Antibody Fv mutations against a GreA/GreB family elongation factor

Target, a GreA/GreB family elongation factor from Myxococcia: MDVKSHFIEELKQVYRDRIASAGRAESEAAAEADQVHADARQREDAKSAAMLGRLESGHRRRRRQAVAEMESLLEFAEKGLRRFAAADRVDLGALVDVRIEDDGGEEERTLFFLPVGAGAELAGPGGDGWVQVVTPRSPVGKALLRARAGDSFEIVIDGRDREWTVVDVG

Starting Fv (numbered sequentially along each chain; H: heavy, L: light, target residues unprefixed): VH: QVQLQQSRAELARPGASVKMSCKASGYIFSNYFMQWVKQRPGQALEWIGYIEVDIGEAKNNQKFKDKATLTADKSSSTAYMQLSSLTSDDSAVYYCARGNPFRSYWGQGTTLTVSS VL: DIVLTQSPAILSVTPGDSVSLSCRASQSVESYLHWYQQRSHESPRLLITYASNRASGIPSRFSGNGSGTDFTLNINSVETEDFGMYFCQQSSPEGTTFGGGTKLEIK

Here is the predicted structure of the unmutated complex.
């Protein structure tokens, strides 16, 4: 198993957990709504029941979203994970080392450029290290798409302006 | 840029202890293990162990269990290795190293000479 | 302990030659096998990770293959900067070990 396959398996587990968590929350909201209806038979509280119904629908939507994203991940991974040379441009499937700088100093991060899973943090083999998942739809992802090692960008996130430099692509 | 700056060469007497340092910069220190490796002159690399910087727990090669103590100070981004009960077999270059999925970063090495 | 046996111990070649270096594990390490280069008086440099993945900045003339117990590092068209020591390393959960090395030297 190569290191990219390791991270894909970690992200699959993130989605399994999200699907299970949203499914439990959906079931709990449905059960609570049934109890409210049963308890308020004489003077039905339509507002409480409607609120619990909206909660159930919200959890169902999140569960379905997570299933759809996991299916996208599986389809992407099925095609095989591309190998990137150091001179290649960032694209889906790349591991990207970046240096992030501001007045307070600098830090390096490793990003995994994927179609889904934005913001997930995935532990490396044996728990050593981690990567952060980035998708093309985020401000960082938009700046990084098609970038090469050595390219720099100023990216504003939450009012904070920091310089991001692509150090390596792999 | 990621850098691992190791402490100066050490000269020690048999039976003494030494403590070496490895100062990390250019990355989030607690996100990675710090590995330690021994190399005697003209010989192969020998894994000593690693420190899980985030939680302060070490895992040592059994051969080095009573020889090397690995620690880390998050506030100074510095990993330490203490070698105890020194003998001439401990004369070597010692490296610290940090990995990522397609790179590793190595310190420049600290040479230890143990002589009577 | 997992023992890594590298062969040959010394490989003498002329620049431009293509070579293969062997690393054999005493038991399966799956794909958790890595290759390092070490030039005289320098720290090790990662070449190949997880049997076949070129590390960042490593020229395409380096490639790795194998799984389980038998692994190969290939260097196509050796260049003068390639002379030095080559080590394999396994990173199983039971602990890291290194091979004894292969010295690549100019004929």
């Amino acid at each position: 198993m190569d290191v990219k396959s390791h991270f894909i398996e970690e992200l699959k587990q993130v989605y399994r957990d999200r699907i299970a968590s949203a499914g439990r929350a959906e079931s709990e909201a449905a059960a609570e709504a049934d109890q409210v209806h049963a308890d308020a038979r004489q003077r039905e509280d339509a507002k409480s029941a409607a609120m619990l119904g909206r909660l159930e629908s919200g959890h169902r939507r999140r569960r379905r979203q997570a299933v759809a994203e996991m299916e996208s991940l599986l389809e992407f991974a099925e095609k095989g994970l591309r190998r990137f040379a150091a001179a290649d441009r960032v694209d889906l499937g790349a591991l990207v080392d970046v240096r992030i700088e501001d007045d307070g100093g600098e830090e390096e991060r490793t990003l995994f450029f994927l179609p889904v899973g934005a913001g997930a943090e995935l532990a490396g083999p044996g728990g050593d290290g981690w990567v952060q998942v980035v998708t093309p739809r985020s401000p960082v992802g938009k700046a990084l798409l098609r970038a090469r090692a050595g390219d720099s960008f100023e990216i504003v996130i939450d009012g904070r302006d920091r310089e991001w430099t692509v150090v390596d692509v792999g | 840029q990621v850098q691992l700056q190791q402490s100066r060469a050490e000269l020690a007497r048999p039976g003494a202890s030494v403590k070496m340092s490895c100062k990390a910069s250019g990355y989030i220190f607690s996100n990675y293990f710090m590995q330690w490796v021994k190399q005697r002159p003209g010989q192969a690399l020998e894994w000593i162990g690693y420190i899980e910087v985030d939680i302060g727990e070490a895992k040592n090669n059994q051969k080095f269990k009573d020889k090397a103590t690995l620690t880390a100070d998050k506030s100074s981004s510095t990993a330490y290795m203490q070698l105890s009960s020194l003998t001439s077999d401990d004369s070597a270059v010692y490296y610290c190293a940090r990995g990522n999925p397609f790179r590793s970063y190595w310190g420049q090495g600290t040479t230890l000479t143990v002589s009577s | 302990d997992i023992v890594l046996t590298q062969s040959p111990a010394i490989l003498s070649v002329t620049p431009g030659d293509s070579v293969s270096l062997s690393c054999r594990a005493s038991q399966s390490v799956e794909s958790y096998l890595h290759w390092y280069q070490q030039r005289s008086h320098e720290s090790p440099r990662l070449l190949i990770t997880y049997a076949s993945n070129r590390a960042s900045g490593i020229p395409s003339r380096f490639s790795g293959n194998g799984s389980g117990t038998d692994f190969t590092l290939n260097i196509n068209s050796v260049e003068t900067e390639d002379f030095g020591m080559y080590f394999c390393q396994q990173s199983s959960p039971e602990g890291t070990t290194f091979g004894g090395g292969t010295k690549l030297e100019i004929k």

All structures, gains, losses and neutral effects here are computed estimates rather than measurements.

1. With H:R98N applied, predicted binding is greatly reduced. H:Arg98, in CDR-H3, forms a salt bridge with Glu108 on a target strand. The variant cannot be placed reliably, but short, neutral asparagine probably cannot replace that charge pair. The starting design remains the baseline.

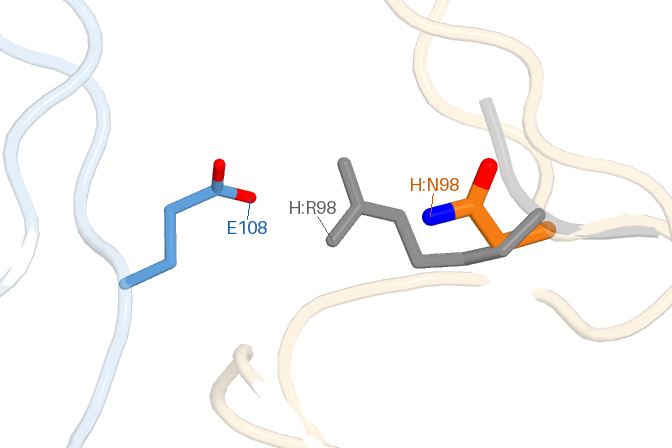
H:R98N overlaid on the baseline pose near Glu108, with the old side chain gray, the new one orange and target residues blue. Only one of the repeated predictions is pictured each time, with dashes for its possible hydrogen bonds; some don't hold up in repeat predictions, and the text doesn't count them.

2. Carrying H:I28Y, H:F33H and L:S56Y, the Fv is predicted to bind worse than the baseline. In CDR-H1, H:Ile28 originally rests against Glu107 and H:Phe33 against Gly127 and Asp128, while L:Ser56 in CDR-L2 hydrogen-bonds to Asp168. The variant's pose is uncertain, leaving the cause unresolved, and all three are dropped.

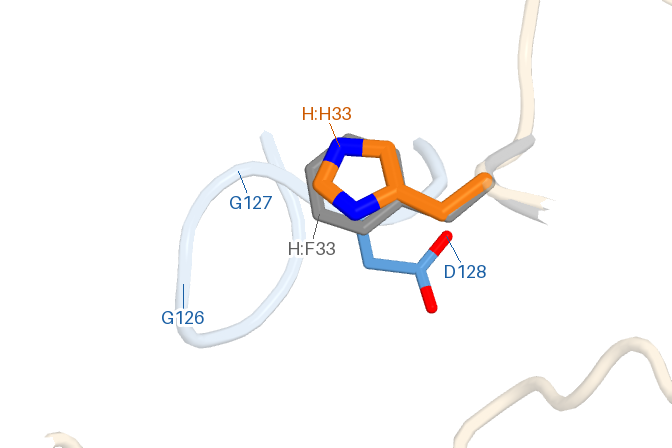
H:F33H overlaid on the baseline pose beside Gly126, Gly127 and Asp128.

3. From what the model says, H:N31G likely has little effect on binding. H:Asn31 in CDR-H1 packs against Trp130 and hydrogen-bonds to it, whereas glycine only grazes it. New contacts, including H:Tyr32 against Trp130, may compensate. The baseline stands.

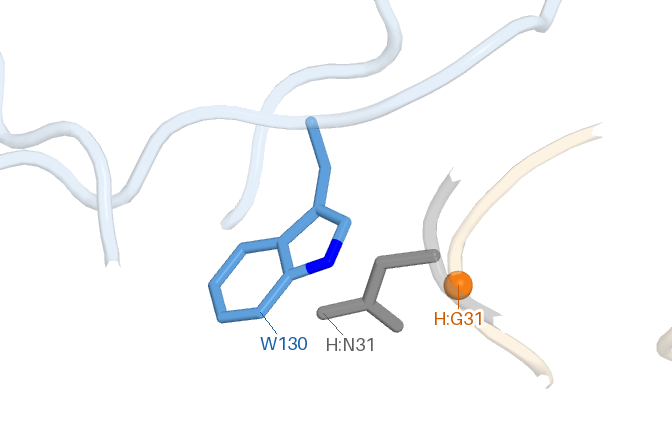
H:N31G beside Trp130.

4. Relative to the baseline, H:Y27V greatly strengthens the predicted association. H:Tyr27 in CDR-H1 hardly engages Glu107 and Glu108, while valine packs against both, suggesting that a compact side chain fits this strand better. The pose also shifts: H:Phe33 gains Ala123 and Trp130, and H:Gly26 loses its backbone hydrogen bond to Glu108. This becomes the baseline.

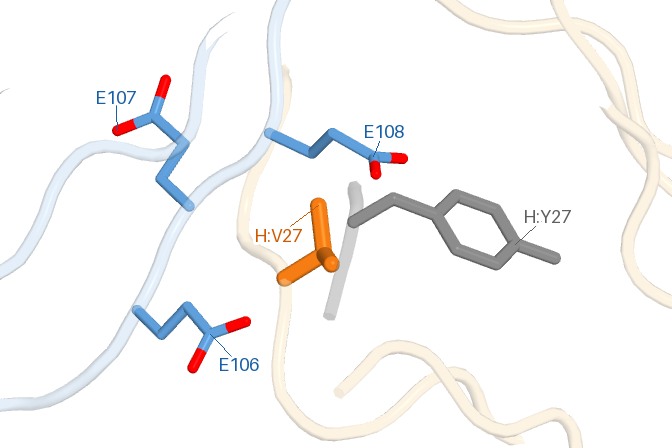
H:Y27V beside Glu106, Glu107 and Glu108.

5. Predicted binding, given H:D54R, stays level. H:Asp54 in CDR-H2 has no lasting target contact, and arginine only brushes Trp130, so its charge apparently finds no partner. H:Val27 loses its packing against Glu108. The mutation is not kept.

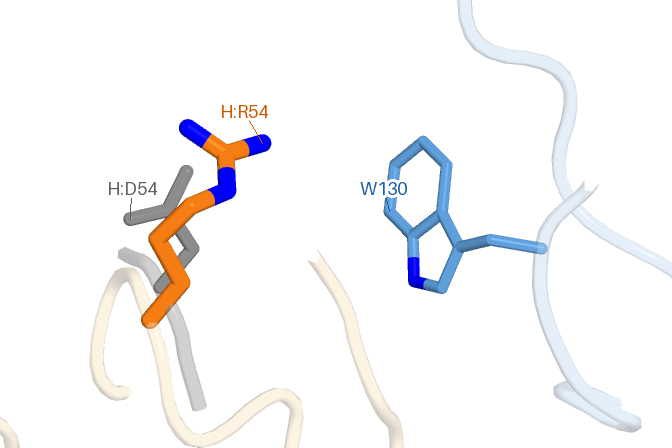
H:D54R near Trp130.

6. With H:N100D applied, modelled binding is sharply reduced. H:Asn100 in CDR-H3 hydrogen-bonds to Asp97 and Thr110. No reliable pose emerges for the variant, but replacing a hydrogen-bond donor with a negative charge beside Asp97 plausibly causes repulsion. The baseline is unchanged.

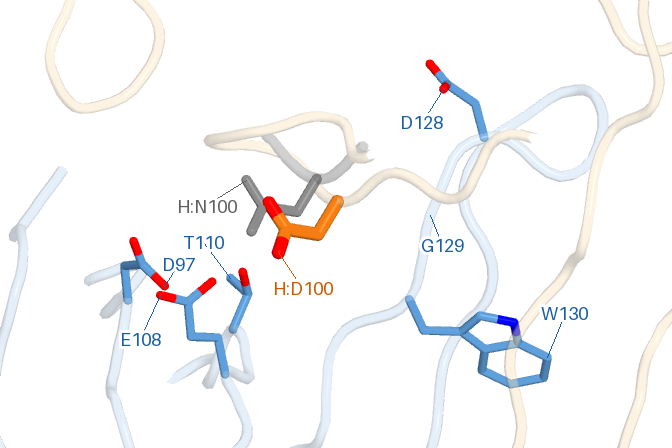
H:N100D with Asp97, Glu108, Thr110 and Asp128.

7. Carrying H:I28T, H:D54R and H:N100G, the Fv is predicted to bind better than the baseline. Where H:Ile28 only skims the strand, H:Thr28 pairs its backbone with those of Glu106 and Glu108. H:Arg54 now forms a salt bridge with Glu121. H:Gly100 gives up the hydrogen bonds to Asp97 and Thr110, perhaps in exchange for room to settle. The gain cannot be assigned to one mutation, and all three enter the baseline.

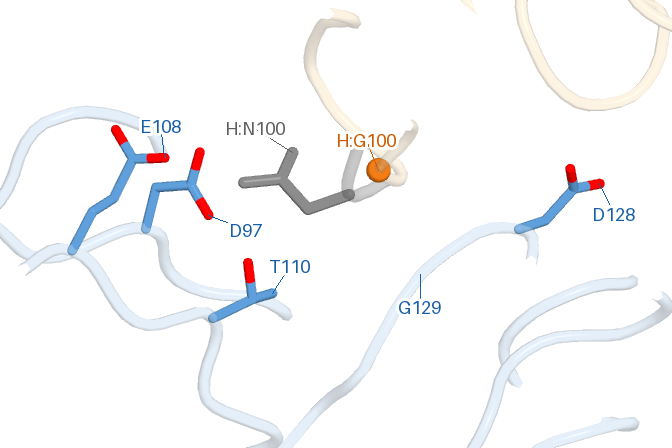
H:N100G with Asp97, Thr110, Asp128 and Gly129.

8. From what the model says, combining H:F29Y, H:F33W and L:S31N likely diminishes binding greatly. In CDR-H1, H:Tyr29 loses phenylalanine's packing against Glu108, while H:Trp33 retains Ala123, Gly127 and Trp130. In CDR-L1, L:Asn31 still touches Asp2 but lacks serine's hydrogen bond. The H:Arg98 salt bridge and the backbone pairing of H:Thr28 with Glu106 also disappear, suggesting a loosened hold on the acidic strand. None is kept.

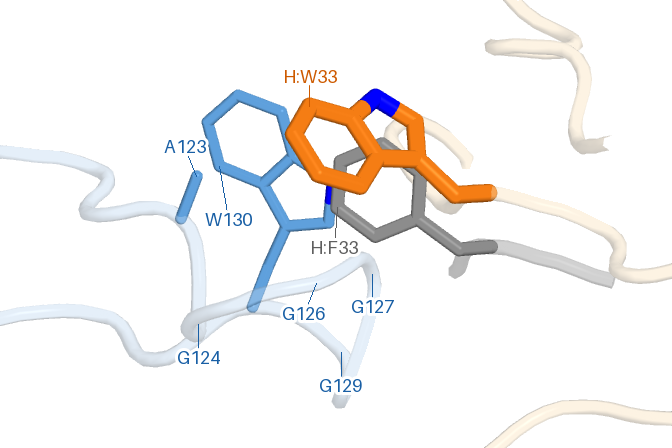
H:F33W with Ala123, Gly127 and Trp130.

9. Relative to the baseline, H:G99W, H:P101I, L:E30D and L:S31E together strengthen the predicted association. In CDR-H3, H:Trp99 replaces glycine's faint contact with packing against Asp128 and a backbone hydrogen bond to Gly129. H:Ile101 keeps Thr110 and trades Leu95 for Phe7, a plausible hydrophobic match. In CDR-L1, L:Asp30 gains Met1, while L:Glu31 loses the hydrogen bond to Asp2 and brings a like charge near it. The added packing may outweigh that repulsion. All four enter the baseline.

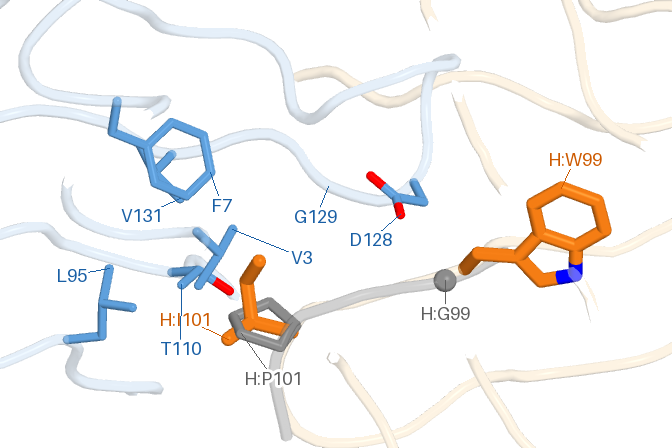
H:P101I and H:G99W with Phe7, Leu95, Thr110, Asp128 and Gly129.

10. Predicted binding, given H:T28Y, H:F33L, H:Y50G and H:F102Y, drops steeply. H:Tyr28 loses the backbone pairing with Glu108, H:Leu33 exchanges Ala123, Gly127 and Trp130 for Asp128, and H:Gly50 in CDR-H2 no longer reaches Gly127. In CDR-H3, H:Tyr102 keeps Leu95 and Gly170 and gains Arg83, but leaves Val96, Asp97, Thr110, Asp168 and Val169. Lost aromatic packing probably contributes, though no mutation is isolated. The baseline stands.

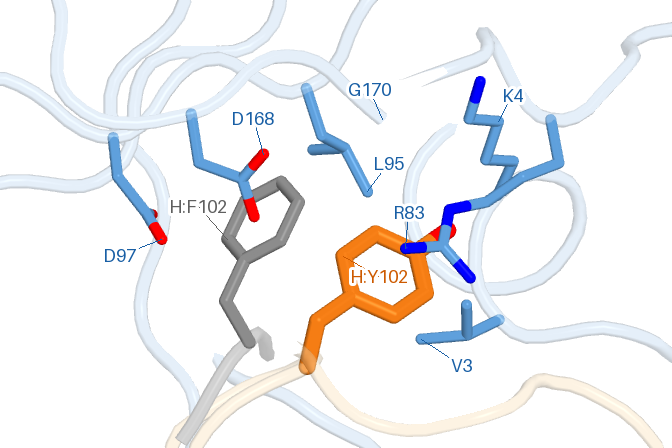
H:F102Y with Arg83, Leu95, Asp97, Asp168 and Gly170.

11. With H:V27Y, H:S30T and L:Y32F applied, binding is expected to be maintained. H:Tyr27 loses valine's close fit to the strand, and the backbone pairing of H:Thr28 disappears. H:Thr30 in CDR-H1 stays peripheral, like serine. In CDR-L1, L:Phe32 adds Asp2, Val3 and His6 to tyrosine's contacts with Met1 and Pro125, possibly offsetting the losses. The set is not adopted.

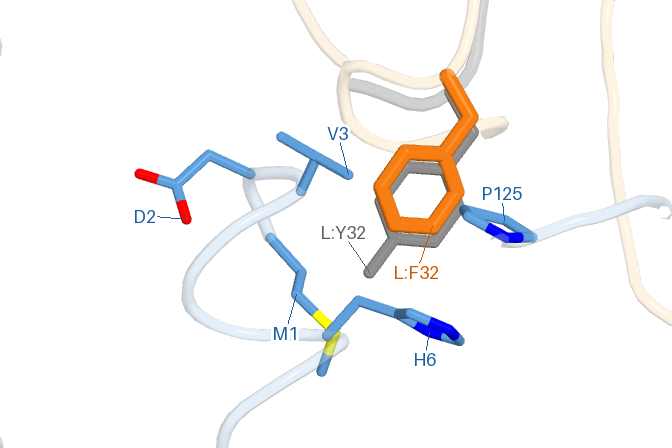
L:Y32F with Met1, Asp2, Val3, His6 and Pro125.

12. Carrying H:S30R, L:Y32D and L:S91F, the Fv is predicted to bind worse than the baseline. H:Arg30 reaches further than serine, forming a salt bridge with Glu121 but approaching the positive Arg109. L:Asp32 loses the ring's packing against Met1 and Pro125, while L:Phe91 in CDR-L3 gains packing against Asp128. Repulsion and the missing ring may outweigh the gains. All three are dropped.

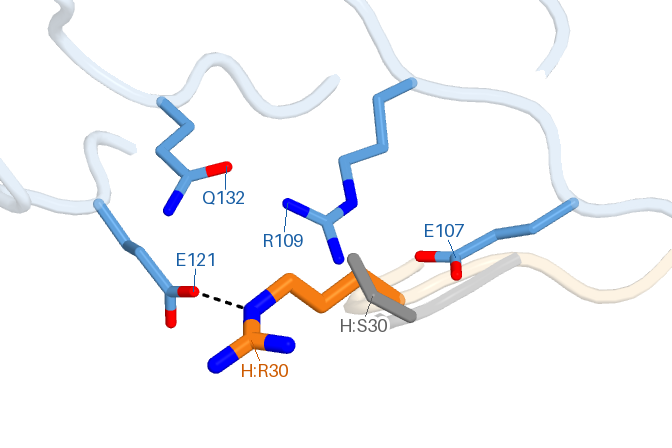
H:S30R with Glu107, Arg109, Glu121 and Gln132.

13. From what the model says, combining H:V27Y, H:W99Y, L:Y32F and L:S91V likely leaves binding about the same. H:Tyr27 again makes little contact and H:Thr28 loses its backbone pairing, although H:Gly26 now pairs with Glu108. H:Tyr99 keeps Asp128 but loses the Gly129 hydrogen bond. Added packing by L:Phe32 against Asp2 and Val3, and by L:Val91 against Asp128, may compensate. The baseline is retained.

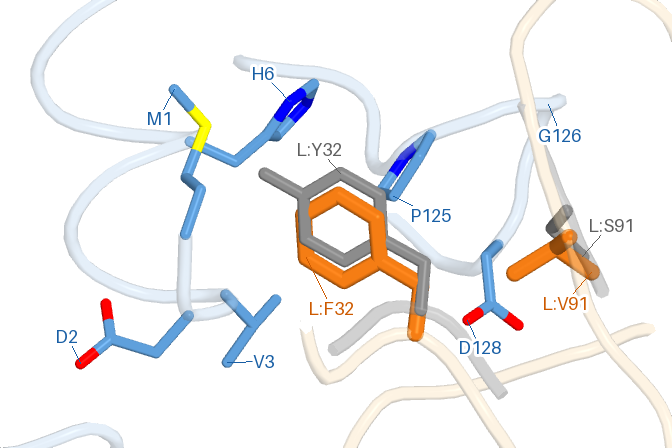
L:Y32F and L:S91V with Met1, Asp2, Val3, Pro125 and Asp128.

14. Computed binding, given L:S91V alone, stays level. Valine packs against Pro125 and Asp128, which serine only grazes, but the extra contact brings no clear benefit, perhaps because a nonpolar group gains little beside a carboxylate. L:Ser91 stays.

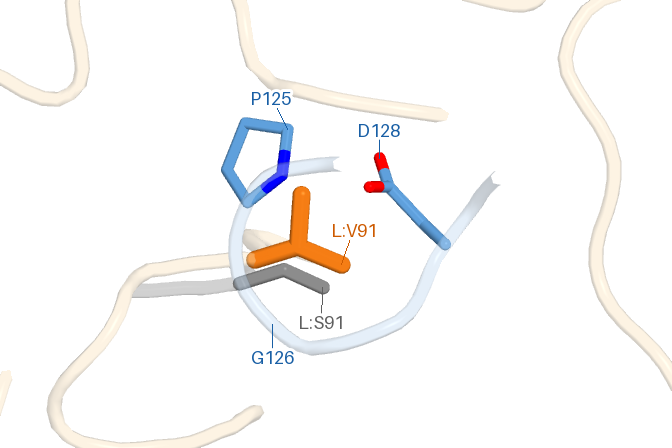
L:S91V beside Pro125, Gly126 and Asp128.

15. Relative to the baseline, H:G100K weakens the predicted association. Glycine scarcely meets Asp128, whereas lysine forms a salt bridge with Glu108. However, Glu108 loses its backbone bond to H:Thr28 and its packing with H:Phe29, suggesting that the long side chain disrupts more than it adds. The mutation is dropped.

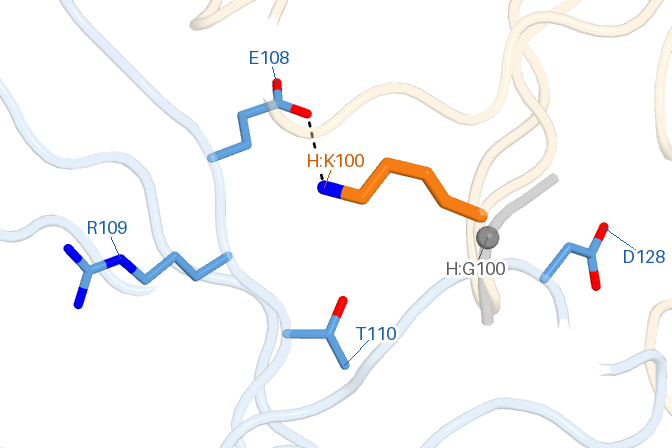
H:G100K with Glu108, Arg109, Thr110 and Asp128.

The best design comes from trial 9 and carries H:Y27V, H:I28T, H:D54R, H:G99W, H:N100G, H:P101I, L:E30D and L:S31E. Its interface is confidently modelled, and it is predicted to bind far better than the starting Fv.

Final sequence: VH: QVQLQQSRAELARPGASVKMSCKASGVTFSNYFMQWVKQRPGQALEWIGYIEVRIGEAKNNQKFKDKATLTADKSSSTAYMQLSSLTSDDSAVYYCARWGIFRSYWGQGTTLTVSS VL: DIVLTQSPAILSVTPGDSVSLSCRASQSVDEYLHWYQQRSHESPRLLITYASNRASGIPSRFSGNGSGTDFTLNINSVETEDFGMYFCQQSSPEGTTFGGGTKLEIK

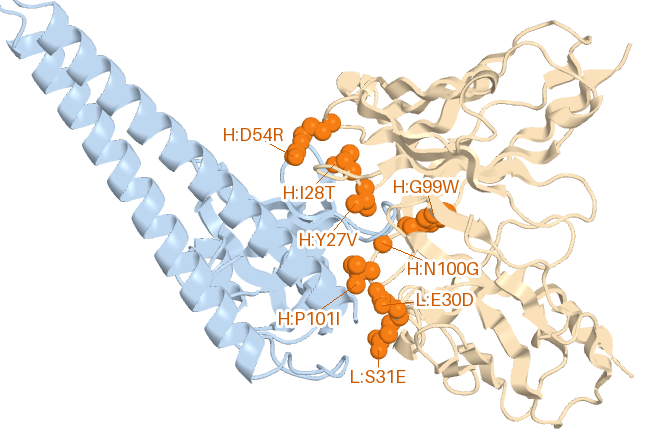
The final complex, with the target pale blue, the Fv pale orange and side chains that differ from the start as orange spheres.

The predictions favor a binder that holds the acidic Glu106–Glu108 strand through the positive charge of H:Arg98, backbone pairing at H:Thr28, and packing by H:Phe29 and compact H:Val27, although H:Tyr27 is tolerated in some combinations. They favor aromatic H:Phe33, H:Tyr50 and H:Trp99 around the Pro125–Gly129 loop, hydrophobic H:Ile101 and H:Phe102 against Phe7 and Leu95 respectively, and a ring such as L:Tyr32 by the target's N-terminus. Support for most of these comes from combined mutations.

Charge needs careful placement. H:Arg54 and H:Arg103 find acidic partners in the final model, yet both aspartate and lysine at H:100 lower predicted binding, favoring a small, neutral residue there. The predictions also argue against shortening H:Arg98 to a neutral side chain, stripping interface rings, or adding a salt bridge at the expense of the strand contacts.